Scientist: The target is an acetyltransferase from an unclassified Sphingomonas, possibly just one domain: MRSKGPVRIGRGTFLGYGSRILTGVTLGEGCVVGANAVVNRSFPAYSMIAGIPARRIKAFNLASGEWEAVGD

The starting binder is a nanobody: QVQLQESGGGVVGPGGSLRLACAFSGRTDSIRILAWFRQTPGEERDFVAAINWEGTVLSYGDFVEGRFTITRDNAKNTVNLQMNFLKPEDTADYYCAAYDLAPSRGPRRYWGQGTQVTVSS

Backbone model:
Amino acid sequence: MRSKGPVRIGRGTFLGYGSRILTGVTLGEGCVVGANAVVNRSFPAYSMIAGIPARRIKAFNLASGEWEAVGD
Amino acid sequence: QVQLQESGGGVVGPGGSLRLACAFSGRTDSIRILAWFRQTPGEERDFVAAINWEGTVLSYGDFVEGRFTITRDNAKNTVNLQMNFLKPEDTADYYCAAYDLAPSRGPRRYWGQGTQVTVSS
């Protein structure tokens, strides 16, 4: 198993029940991690991420005030 | 739950400056983003600027072109918009907004009542 360094979780990020954040991952501020997600890579601020492995499914749009689906 | 009150609007000549303030109070524990918008009659509200709770600027609207600065004053519990080099096109009602991003309920955005800025020709 290779060393990955610390996990960094930005302010206001919500970690859903049972989610797992692997070593070396940085999550920006205000992210939402879905229940049971396995997060094996970093994501920018205001990302909604889910799944195994986790992928960004929505991003928050400041102008509209809504989480909007992304084509990842 | 969060309450927002704007102030600082008024009438100014072209090229002038105004400083808007938005006082926030009430329940702020889930507020993560504070912003300014503006609205002219018959149009939707237009995004001006946003700042996070810690005071880091997130974004400015393209029309700002370096003329406006959003800041947060923790001592006064305000978010401020310094507006310089004002143009007649900046005439609008300016609204403060606060974003509650609790993941369990979806986002909620709270608005102040607005403050009028008029740049006279």

Where do they meet, numbering each chain sequentially?

Colleague: Target residues Y46, F60, L62, W67 and F14 offer hydrophobic surfaces, R11 and E29 supply charges, and the loop from L62 to S64 exposes backbone. All three binder CDR loops make contact, along with framework residues F37 and F47. Every structure and outcome here is a computed prediction, with no assay behind it.

Scientist: Binder I33 in CDR1 rests against target Y46 and L62, and P103 in CDR3 against target F14. What happens with I33Y and P103I?

Colleague: Binding probably deteriorates sharply. No reliable complex emerges. Tyrosine may crowd its neighbours, or the loop may need proline's rigidity.

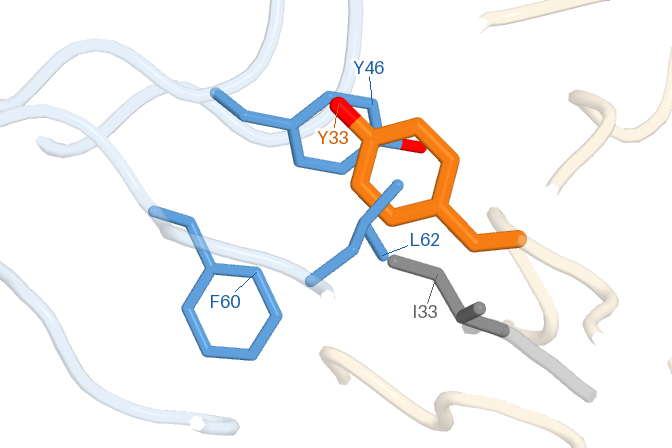
I33Y beside target Y46, F60 and L62, with the old side chain gray, the new one orange and target residues blue. These views use one predicted model apiece and draw its polar contacts as dashes; the text counts only contacts that most of the models share.

Scientist: L58 in CDR2 touches target L62, while Y99 in CDR3 meets target F60 and hydrogen-bonds to the L62 backbone. Do L58Y and Y99L improve binding?

Colleague: No, predicted binding is far worse, with no trustworthy placement. Leucine cannot make tyrosine's side-chain hydrogen bond, though added bulk at 58 could also matter.

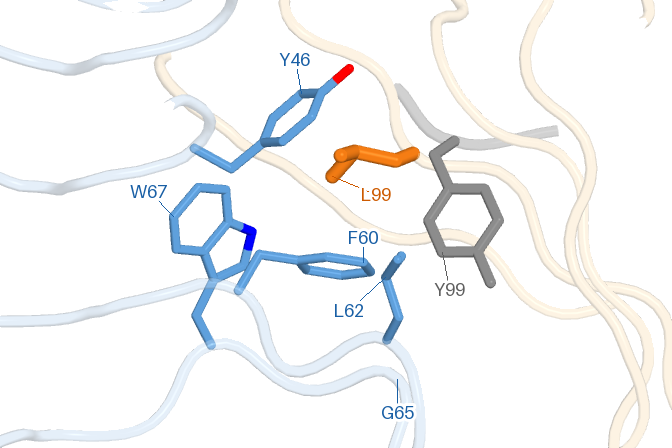
Y99L near target F60, L62 and G65.

Scientist: R32 in CDR1 grazes target G12 and Y46. In CDR2, A50 contacts target L62 and N52 hydrogen-bonds to target E29. Can you tell me whether R32Q, A50I and N52H improve affinity?

Colleague: No, predicted affinity drops steeply, and the docking is uncertain. Both CDR2 substitutions add bulk where room may be scarce.

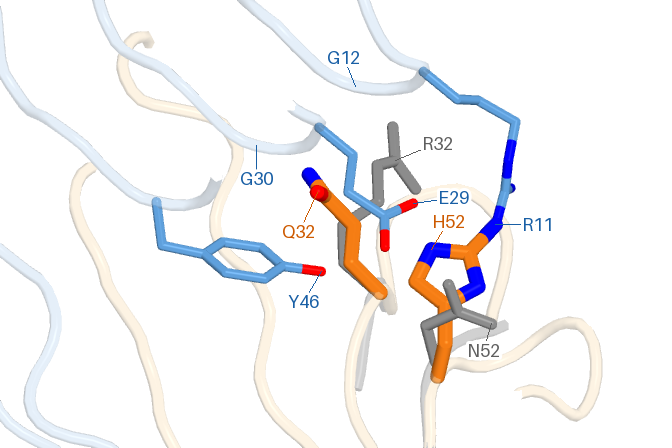
N52H and R32Q near target G12, E29 and Y46.

Scientist: What happens when R32Q is paired with W53I, replacing a CDR2 tryptophan that has no stable contact?

Colleague: Binding probably improves, and this mutant becomes the parent sequence. Q32 brushes target R11, G12, G30 and Y46, and I53 brushes R11. Such light contacts explain little, though removing a positive charge near R11 may help.

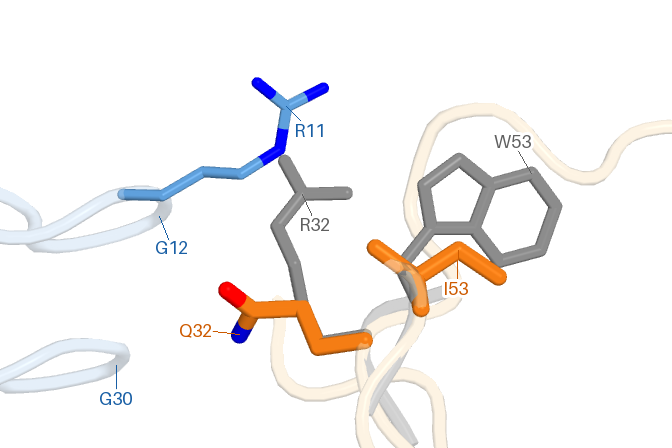
R32Q and W53I near target R11, G12 and G30.

Scientist: In CDR3, P107 lies against target F60 and W67, and R109 hydrogen-bonds to the target backbone from L62 to S64. Do P107G and R109S improve binding?

Colleague: No, they are predicted to make it much worse, leaving no credible binding mode. Glycine gives up proline's ring, and serine is probably too short to reach that backbone.

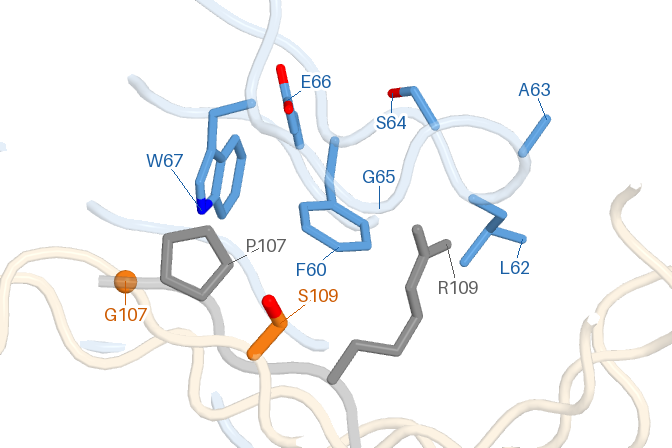
R109S and P107G near target F60, L62, A63, S64 and W67.

Scientist: Q32 touches the target only lightly, while S30 in CDR1 and R108 in CDR3 have no lasting contact. Is affinity higher with S30D, Q32M and R108K?

Colleague: Yes, modelled affinity improves, giving a new parent sequence. M32 settles against target G12 and G30, whose lack of side chains plausibly lets methionine lie close. D30 and K108 still make no stable contact, but may contribute indirectly.

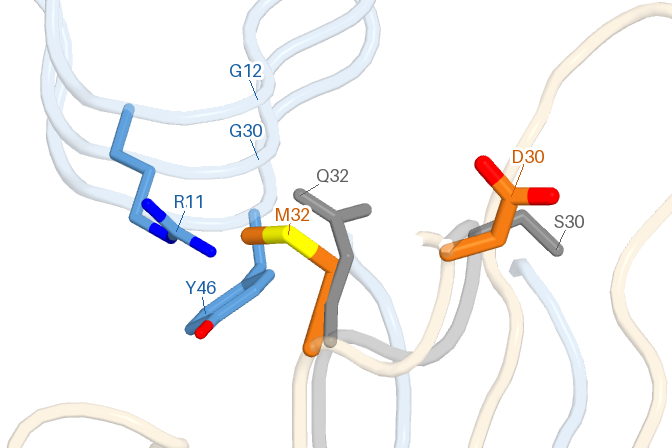
Q32M and S30D with target R11, G12, G30 and Y46.

Scientist: N52 bonds to target E29, Y99 meets target F60 and L62, and L101 in CDR3 lies against target Y46 and F60. What happens with N52H, Y99I and L101V?

Colleague: Binding probably deteriorates badly. No dependable complex forms. Two hydrogen bonds are put at risk, and valine may fall short of the aromatic rings.

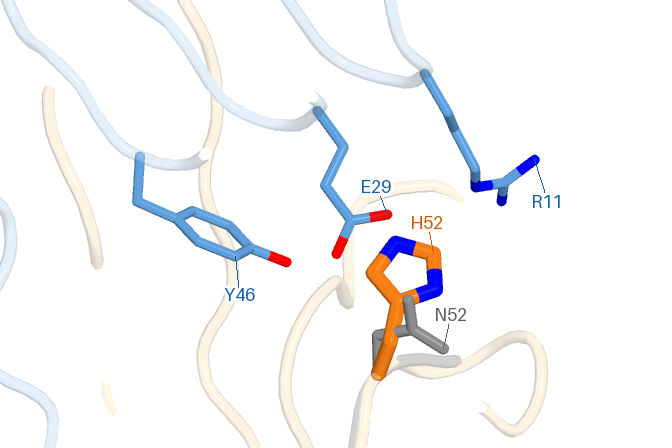
N52H, laid onto the earlier design's pose, near target R11, E29 and Y46.

Scientist: L58 now touches target Y46, L101 meets Y46 and F60, and P103 meets F14 and V32. Do L58P, L101M and P103L improve binding?

Colleague: No, predicted binding is worse. M101 keeps both partners and adds target W67, but P58 and L103 lose steady contact, which may outweigh that gain.

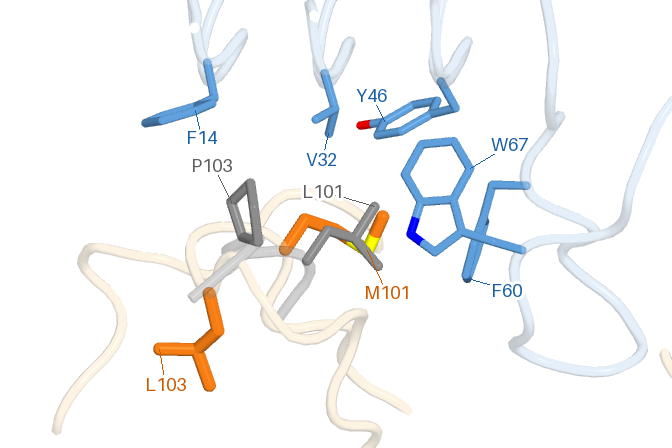
L101M and P103L with target F14, V32, Y46, F60 and W67.

Scientist: A50 touches target L62, N52 bonds to target E29, and E54 in CDR2 lies against target R11, close to E29's like charge. Tell me whether A50S, N52V and E54D improve affinity.

Colleague: No, computed affinity drops heavily, and the binder cannot be placed reliably. Valine's side chain cannot bond to E29, and aspartate retains the potentially repulsive charge.

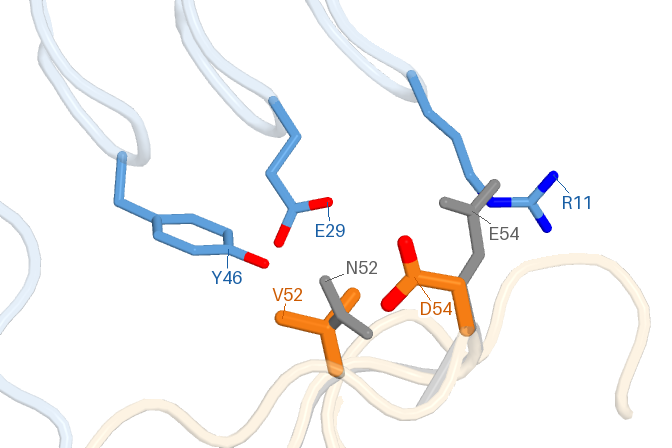
N52V and E54D, laid onto the earlier design's pose, near target R11, E29 and Y46.

Scientist: With M32 against target G12 and G30, and N52 against target E29, what happens on making M32Y and N52Q?

Colleague: Binding probably deteriorates greatly, with no convincing docking. Glutamine keeps the amide but is longer, and tyrosine is bulky, so either may fit poorly.

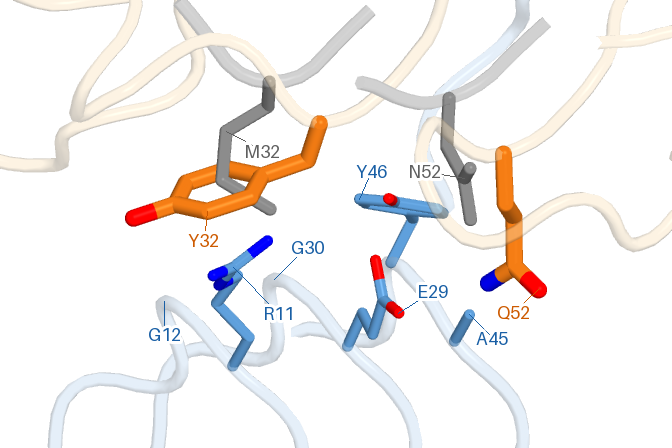
M32Y and N52Q near target G12, E29, G30 and Y46.

Scientist: N52 bonds to target E29, E54 sits by target R11 and E29, and Y99 contacts target F60 and L62, bonding to the latter's backbone. Do N52S, E54G and Y99D improve binding?

Colleague: Yes, binding is predicted to improve, and this becomes the parent sequence. S52 keeps the E29 hydrogen bond and touches target Y46, while G54 bonds to E29 through its backbone. D99 only skims target F60 and G65, so the tyrosine's contacts appear dispensable here.

Binder M32 gains packing and a backbone hydrogen bond with Y46, and I33 reaches F60. Binder F37, F47 and L58 lose contacts with target A63, L62 and Y46, respectively. Smaller side chains and one less negative charge may let CDR2 close around E29, though no substitution can take sole credit.

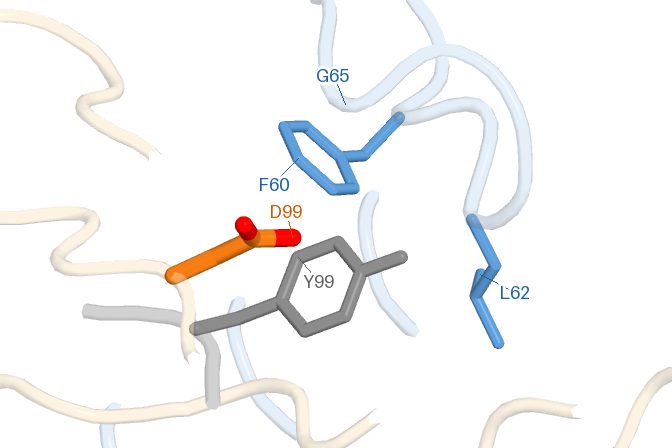
Y99D near target F60, L62 and G65.

Scientist: A50 touches target L62, and P107 rests on target W67. Is affinity higher with A50E and P107H?

Colleague: No, expected affinity drops sharply, and the arrangement is unresolved. Glutamate puts a charge beside a hydrophobic leucine, and histidine may not reproduce proline's fit.

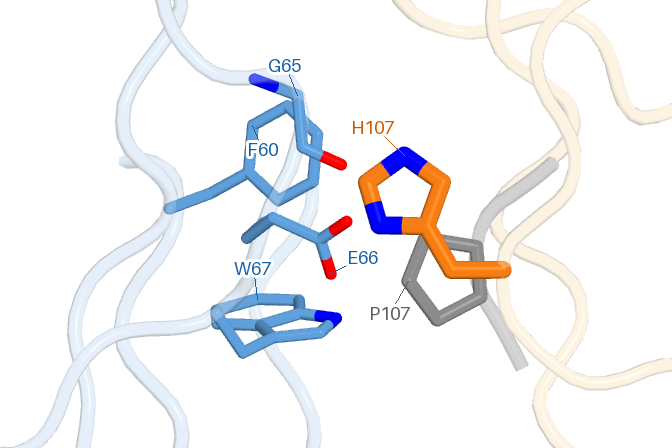
P107H, laid onto the earlier design's pose, near target F60, G65, E66 and W67.

Scientist: A50 meets target L62, D99 skims target F60 and G65, and R109 bonds to the backbone of target L62 and A63. What happens with A50V, D99L and R109Q?

Colleague: Binding probably deteriorates severely. There is no reliable complex to inspect, but valine may be too big, and glutamine lacks arginine's reach and charge.

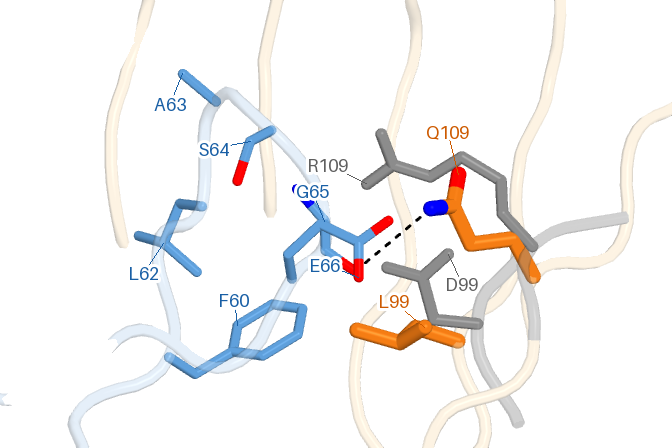
R109Q and D99L near target F60, L62, A63 and G65.

Scientist: M32 holds target G12 and Y46, while S52 and G54 bond to target E29. Do M32Q, S52N and G54E improve binding?

Colleague: No, they make predicted binding worse. N52 still bonds to E29, E54 forms a salt bridge with target R11, and binder F37, F47 and L58 regain their contacts. But Q32 makes only glancing contact, and binder I53 and T56 lose their hydrogen bonds to E29. That network and methionine's packing together seem worth more than what returns.

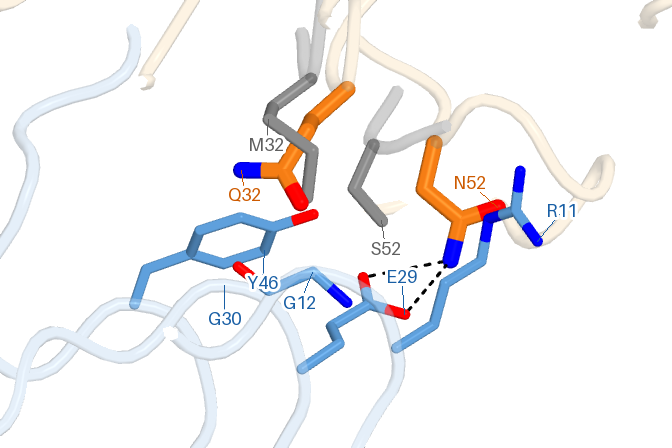
M32Q and S52N near target G12, E29, G30 and Y46.

Scientist: L101 lies against target Y46 and F60, P103 against F14, and P107 against W67. Can you tell me whether L101M, P103Y and P107G improve affinity?

Colleague: No, predicted affinity drops a long way. M101 adds W67, but Y103 trades F14 for faint contact with target V32 and M48, and G107 loses touch. Binder T56 also loses its backbone bond to target E29. Removing both prolines may loosen CDR3.

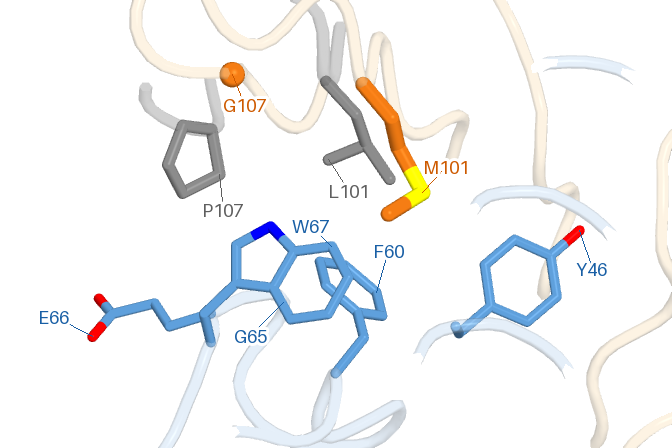
L101M and P107G near target Y46, F60 and W67.

Scientist: I33 contacts target Y46, F60 and L62, L101 shares the first two, and P103 meets target F14. What happens with I33V, L101F and P103S?

Colleague: Binding probably deteriorates markedly, and the binder shifts. F101 adds target W67, but V33 keeps only Y46 and S103 has no stable partner. Binder I53 and T56 lose backbone bonds to target E29, and V57 leaves Y46. Altered hydrophobic packing may be displacing CDR2.

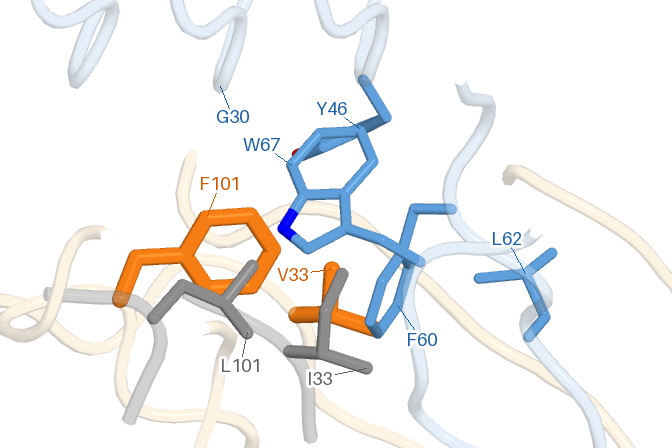
L101F and I33V near target Y46, F60, L62 and W67.

Scientist: Which design comes out best overall?

Colleague: The one carrying S30D, R32M, N52S, W53I, E54G, Y99D and R108K, which has a confidently modelled interface and is predicted to bind far better than the start: QVQLQESGGGVVGPGGSLRLACAFSGRTDDIMILAWFRQTPGEERDFVAAISIGGTVLSYGDFVEGRFTITRDNAKNTVNLQMNFLKPEDTADYYCAADDLAPSRGPKRYWGQGTQVTVSS

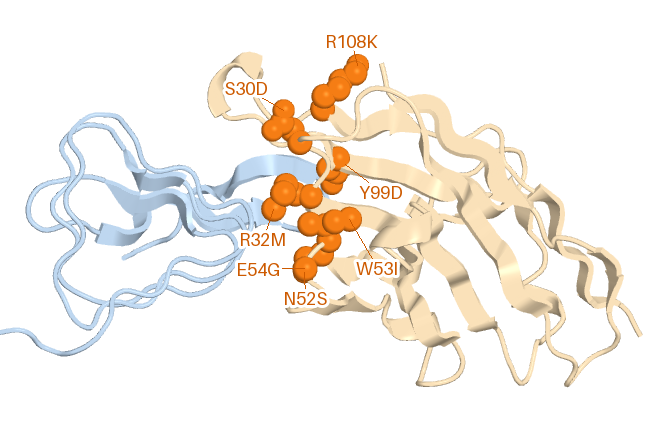
The final complex, with the target pale blue, the binder pale orange and side chains that differ from the start as orange spheres.

Scientist: What does this target want from a binder?

Colleague: The predictions favor a compact CDR2 around target E29, with hydrogen bonds from S52, T56 and the backbone at 53, 54 and 56. They favor mid-sized hydrophobic side chains at binder 32, 33, 57 and 101, covering target G12, Y46, F60 and L62, with little A50 and framework F47 against target L62 and A63. In CDR3, they favor P103 on target F14, P107 on target W67, and R109 reaching the target backbone.

They argue against enlarging 50 or 52, restoring an acid at 54, putting leucine or isoleucine at 99, replacing either proline or shortening R109. Reaching W67 from 101 never offsets the accompanying losses. Since every mutant combines substitutions, each of these preferences is an inference.